# A minibinder against a bacterial DUF4268 domain-containing protein

Target sequence: MKKEVIYYSGGSMGFPNSVELLENNKGKILEEGSELIVDLKEHKILHFWDRMNELQVWKWKKNYTNPVEMTDGYDWELKLRDRNGRAKYCTGYESYPNNYNEFIKELNNLFGSEIKDEKFEL

Starting binder sequence: QQQQLKQQILQQLEALNSFINNNDEDDVEDLDFEDEEYYNKNGKGPKKPKKKKKKAKKAIKAVGTQVFRELLKEYDKLDQAEEKQAQQQ

Computed backbone of the complex, before any changes:
Amino acid sequence: MKKEVIYYSGGSMGFPNSVELLENNKGKILEEGSELIVDLKEHKILHFWDRMNELQVWKWKKNYTNPVEMTDGYDWELKLRDRNGRAKYCTGYESYPNNYNEFIKELNNLFGSEIKDEKFEL
Amino acid sequence: QQQQLKQQILQQLEALNSFINNNDEDDVEDLDFEDEEYYNKNGKGPKKPKKKKKKAKKAIKAVGTQVFRELLKEYDKLDQAEEKQAQQQ
Repeated sequence: MKKEVIYYSGGSMGFPNSVELLENNKGKILEEGSELIVDLKEHKILHFWDRMNELQVWKWKKNYTNPVEMTDGYDWELKLRDRNGRAKYCTGYESYPNNYNEFIKELNNLFGSEIKDEKFEL
Repeated sequence: QQQQLKQQILQQLEALNSFINNNDEDDVEDLDFEDEEYYNKNGKGPKKPKKKKKKAKKAIKAVGTQVFRELLKEYDKLDQAEEKQAQQQ
């Protein structure tokens, strides 16, 4: 059985914010150059996967590319594998799926992080 | 006693999550890799004809999802009550 994966990274100007599921229900949060390890609750991980189904993240495109290059352009990367092996890999540059902000809220709910989504509401 | 209840609910949540998200090949999009290079390129592995039973399976999974979400609510209530009692110590 392939390993459960939750990984997201996003940022501009070389300051990425990221969250990552680790072993033993630990989570790693990287924000503004600071790393924090947190304990994740098992039922919230299960809730996260239910929310991914509801948001249909599994149907997202592999790439969301804005052809207009921006000096402070925002790059993001997503890797998911649920407990049954269903996987999703997405990258983006200044382009986002319609429900991206809802997805970011669910990441923050799981990890207790504060990844910003307001900069990218376009 | 309450911890035994939480453990039982969590076991049910794990079982329901596995059941609800048990993917047949028809639901997997563009990331269904077969990394075993010695196997699937030469002789196409057995392909399962499963398409005709999807309707009944979808209805059963919808009921399971509803039960799963209700159990999540109950677990979260028990967990929050425990945390509040610990903070009052």

The site on this DUF4268 protein comprised a helix running from Glu42 to Glu54, strands including Lys79 to Tyr89, and loop residues such as Lys41 and Asn84. The 89-residue binder met it with two helices and the loop between them. All structures and binding effects were computed, and none was measured.

## Helix 1 and the start of the loop

Round 1 made E14R. Binder Glu14 lay close to the like charge of target Glu42. The variant was predicted to bind far more avidly than the starting design, and it became the best design so far. Arg14 packed against Glu42 and formed a salt bridge with it. Turning repulsion into attraction probably outweighed the new proximity to positively charged target Arg83.

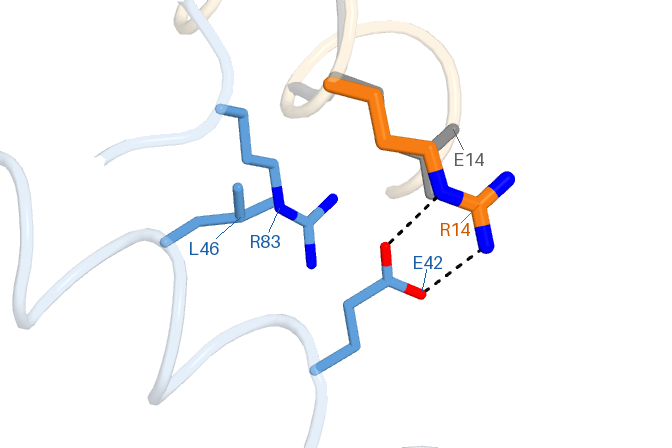
E14R beside target Glu42, Leu46 and Arg83, with the old side chain gray, the new one orange and target residues blue. In every panel, a dashed line is a polar contact in that particular model; only those that persist from model to model count as bonds in the text.

Round 2 tried N22T at a loop residue that only grazed target Asn84. Modelled binding was about as tight as for the best design so far, which was retained. Thr22 also grazed Asn84, and binder Asn21 gained a backbone hydrogen bond to that residue. Either small polar side chain seemed acceptable here.

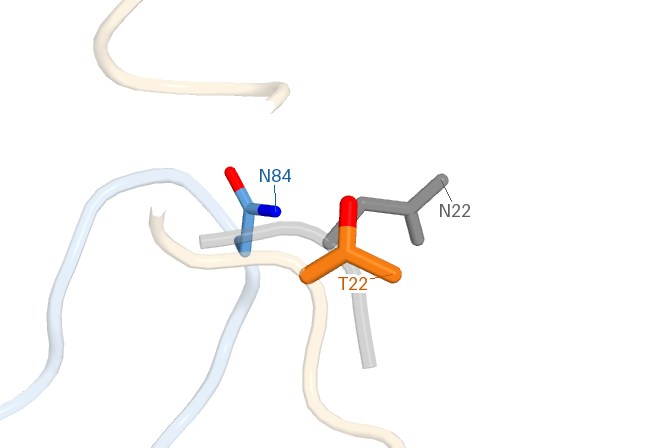
N22T with target Asn84.

In round 3, L13F replaced a leucine in light contact with target His43 and Leu46. Binding was expected to weaken greatly, and the substitution was dropped. No reliable bound arrangement emerged. The ring may have been too bulky, but there were no contacts to confirm this.

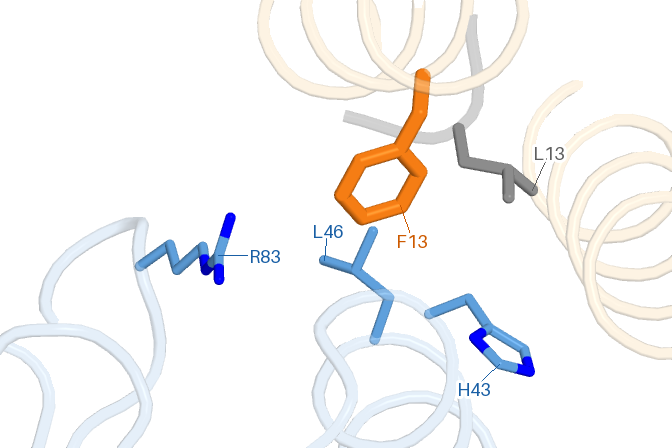
L13F with target His43, Leu46 and Arg83, the variant laid onto the earlier design's pose.

Round 4 combined L10R+I20V. Binder Leu10 rested on target Glu42 and His43, while Ile20 brushed target Asn53. The variant was predicted to bind far less avidly than the best design so far and was discarded. It could not be placed confidently on the target. Losing the leucine's packing was a plausible cause, though the substitutions were not separated.

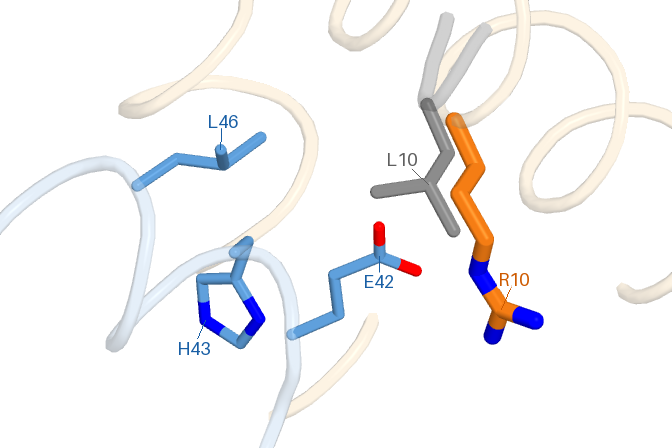
L10R with target Glu42, His43 and Leu46.

Round 5 paired R14A+N22T, replacing the arginine bridged to target Glu42 and the asparagine at the edge of target Asn84. Predicted binding was much looser, so the pair was not kept. Ala14 merely brushed target Leu46, while Thr22 and Asn21 behaved as in round 2. Since N22T alone had been neutral, the loss pointed to removal of the arginine.

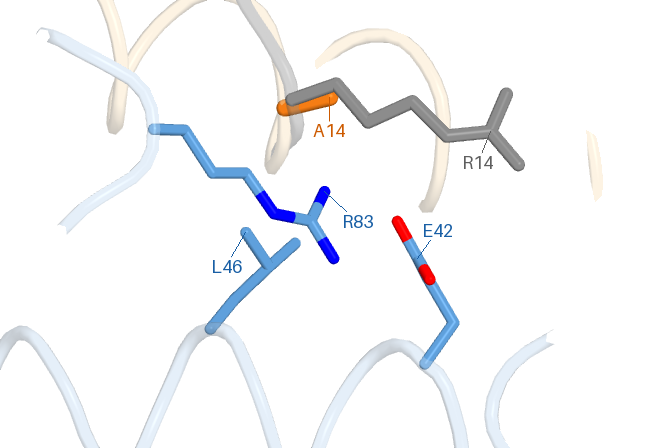
R14A with target Glu42, Leu46 and Arg83.

Round 6 introduced L13Q+N17Q. Binder Leu13 lightly touched target His43 and Leu46, and Asn17 lay against Leu46. The pair was expected to weaken binding sharply and was set aside, with no dependable pose found. Position 13 may have needed both the size and the nonpolar character of leucine, but the longer side chain at 17 could also have been responsible.

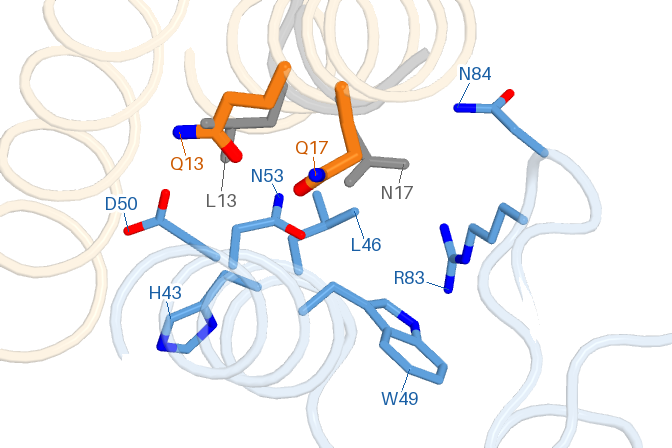
L13Q+N17Q with target His43, Leu46, Trp49, Asp50, Asn53, Arg83 and Asn84.

In round 7, N21K replaced an asparagine hydrogen-bonded to target Asn53 and Arg86. This variant was predicted to bind less avidly than the best design so far and was not adopted. Lys21 packed on target Asn84 without those bonds, and binder Ser18 lost its backbone hydrogen bond to Asn84. A lysine side chain cannot accept hydrogen bonds, which probably made it a poor partner for Arg86.

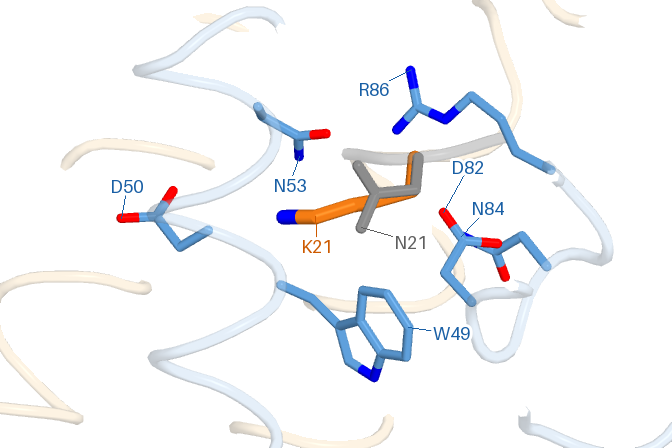
N21K with target Trp49, Asp50, Asn53, Asp82, Asn84 and Arg86.

Round 8 tested R14N, again replacing the salt-bridge partner of target Glu42. Computed binding was far less tight, and arginine stayed. Asn14 only skimmed target Glu42, Leu46 and Arg83. Together with the alanine result, this suggested that removing the original negative charge was insufficient, and that arginine's reach and positive charge mattered.

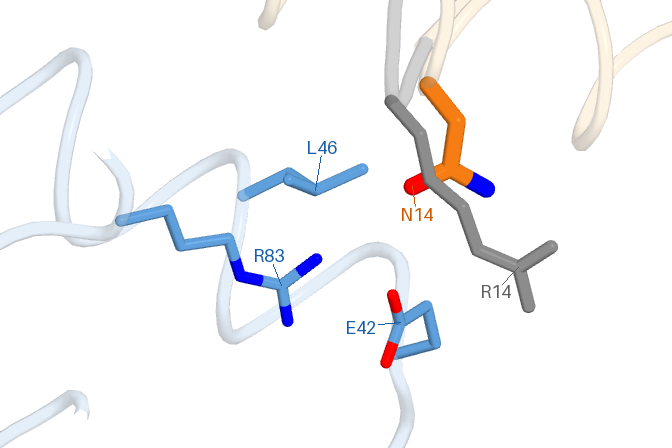
R14N with target Glu42, Leu46 and Arg83.

## The loop and helix 2

Round 9 made F33N+Y39A. Binder Phe33 lay across target Val5, Lys79, Leu80, Arg81 and Tyr89, whereas Tyr39 had no lasting target contact. Binding was expected to persist about unchanged, and the pair was not carried forward. Neither new residue held on to the target. The contacts did not explain why losing so much packing cost so little.

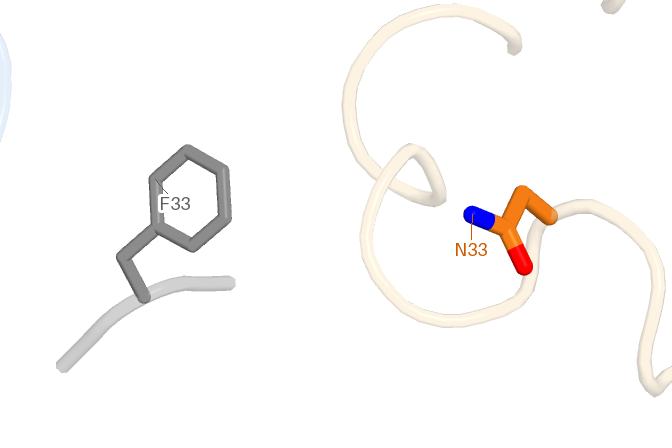
F33N, with the old binder laid onto the new pose and no target residue close enough to draw.

Round 10 combined D30N+R69E. Binder Asp30 formed a salt bridge with target Lys2, while Arg69 packed on target Asp50 and bridged to both Asp50 and Glu54. The variant was predicted to bind far less avidly than the best design so far and was dropped. Asn30 lost contact and Glu69 faced the acidic pair, although Asn21 gained a backbone hydrogen bond to target Asn84. Repulsion at 69 was a likely cause, but the lost Lys2 bridge may have contributed.

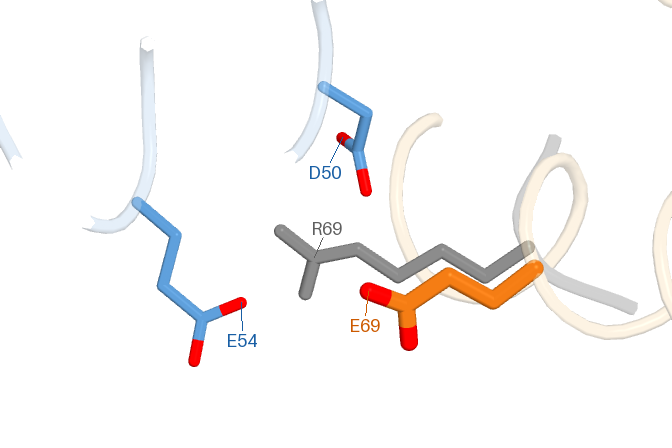
R69E with target Asp50 and Glu54.

Round 11 introduced D24N+L72F. Binder Asp24 had no stable target contact, and Leu72 sat against target His43 and His47. Predicted binding was tighter, and this variant became the best design so far. Asn24 remained free of the target, while Phe72 packed on the same histidines. Binder Phe68 gained packing on His47, as did Asp76 on His43. An aromatic ring may have fitted the histidines better, though neither substitution was tested alone.

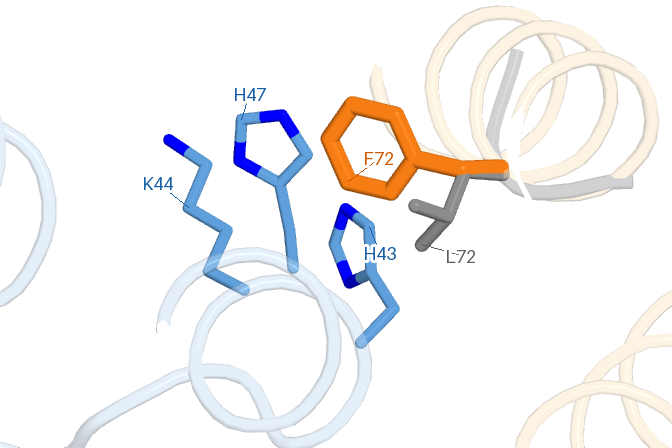
L72F with target His43, Lys44 and His47.

In round 12, P46R changed a binder loop proline that made no persistent target contact. Binding was expected to stay about the same, and the substitution was not kept. Arg46 found no partner either, which probably explained the indifference.

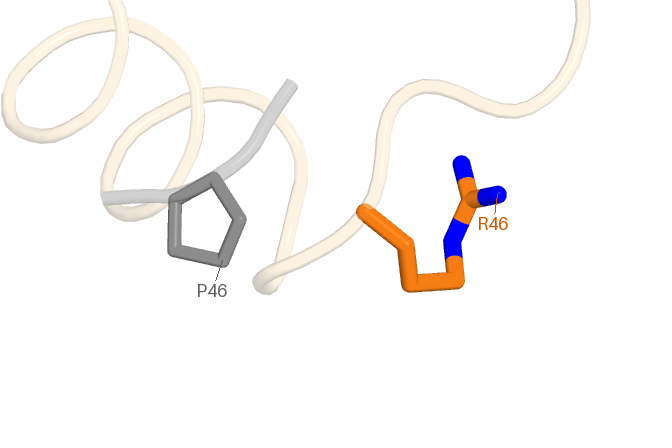
P46R, with the old binder laid onto the new pose and no target residue within drawing range.

## Both helices and the Asn84 loop

Round 13 paired L10A+N21D. Binder Leu10 packed on target Glu42 and His43, while Asn21 hydrogen-bonded to target Asn53 and Arg86 and rested on Asn84. The variant was predicted to bind much less avidly than the best design so far and was discarded. Ala10 lost contact. Asp21 stayed on Asn84 and formed a salt bridge with Arg86, but lost the Asn53 bond and lay near negatively charged target Asp82. Either substitution could have accounted for the decline.

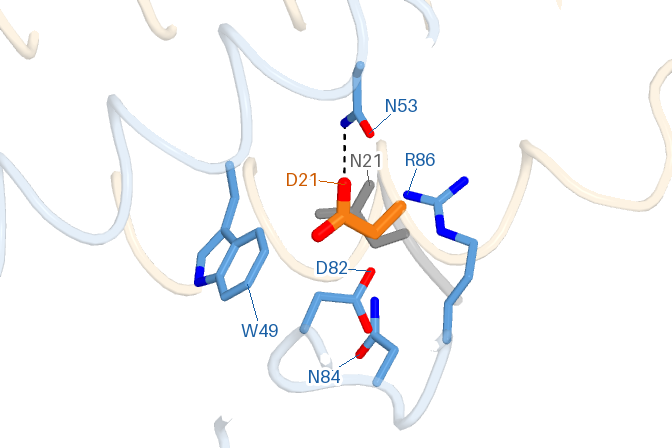
N21D with target Trp49, Asn53, Asp82, Asn84 and Arg86.

Round 14 applied N22T to the updated design, where Asn22 still just reached target Asn84. Modelled binding was about equally tight, so asparagine remained. Thr22 kept that faint contact. Binder Asn24 now packed on target Arg86, and binder Glu36 bridged to target Lys79 while approaching the like charge of target Glu77. These shifts apparently brought no net benefit.

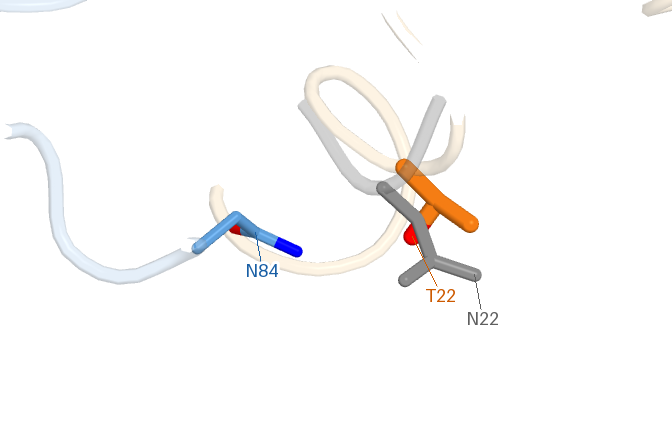
N22T with target Asn84.

Round 15 made F68L+D79G. Binder Phe68 covered target Leu46, His47 and Asp50, and Asp79 packed on target Lys41 and formed a salt bridge with it. Binding was expected to weaken severely, and the pair was dropped. No trustworthy pose was obtained. Reduced packing, loss of the bridge or glycine's tendency to loosen a helix could each have contributed.

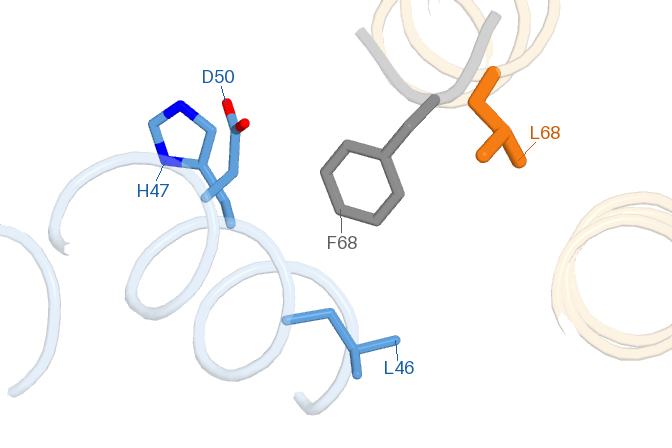
F68L with target Leu46, His47 and Asp50, the variant laid onto the earlier design's pose.

Round 16 combined N17T+N21S. Binder Asn17 lay on target Leu46, and Asn21 linked target Asn53 and Arg86 while touching Asn84. The variant was predicted to bind less avidly than the best design so far and was not adopted. Thr17 still packed on Leu46, and Ser21 stayed on Asn84 but hydrogen-bonded to target Asp82 instead. Binder Asn22 gained a hydrogen bond to Asn84, and Asn24 packed on Arg86. Every replacement at 21 had broken the Asn53 bond, a possible shared cause, although N17T could not be excluded here.

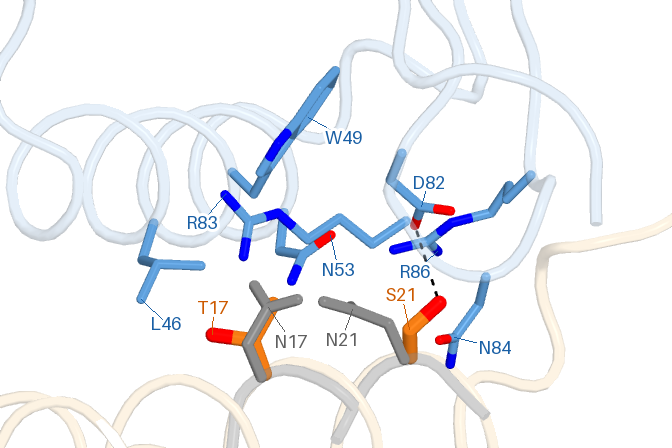
N17T+N21S with target Leu46, Trp49, Asn53, Asp82, Arg83, Asn84 and Arg86.

In round 17, K61I changed a helix 2 lysine that had no regular target contact. Computed binding was about as tight as before, and the substitution was not kept. Ile61 also stayed clear of the target, probably explaining the result. Elsewhere, binder Asn17 gained a hydrogen bond to the backbone of target Leu46, Ser18 gained one to target Asn84, and Val28 packed on target Arg86, without evident advantage.

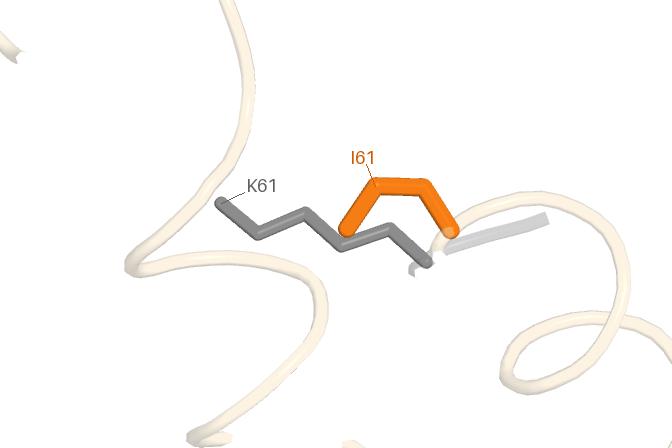
K61I, with no target residue near enough to draw.

## The whole interface

The best design overall carried E14R+D24N+L72F. It was predicted to bind far better than the starting design, with a confidently modelled interface.

Final binder sequence: QQQQLKQQILQQLRALNSFINNNNEDDVEDLDFEDEEYYNKNGKGPKKPKKKKKKAKKAIKAVGTQVFRELFKEYDKLDQAEEKQAQQQ

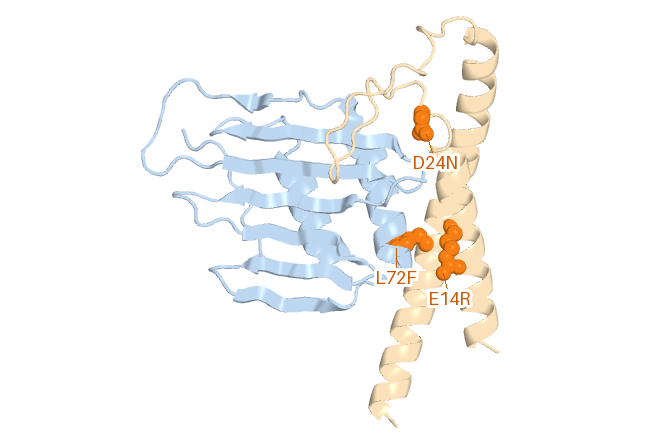
The final complex, with the target pale blue, the binder pale orange and side chains that differ from the start as orange spheres.

The predictions favored charge matching along the target helix. The clearest preference was a long, positive side chain at binder position 14, facing target Glu42, where glutamate, alanine and asparagine all fared far worse than arginine. Arg69 likewise suited target Asp50 and Glu54, while binder Asp79 and Glu83 paired with target Lys41.

Around target His43, Leu46 and His47, they favored nonpolar packing from binder Leu10, Leu13, Phe68 and Phe72, although only position 13 was tested alone. At position 21 they favored a neutral amide able to link target Asn53 and Arg86. Binder positions 22, 33, 39, 46 and 61 tolerated the substitutions tried. The choices to avoid were short or acidic residues at 14, phenylalanine at 13, lysine at 21 and, on the evidence of paired substitutions, an acid at 69 or smaller side chains at 10 and 68.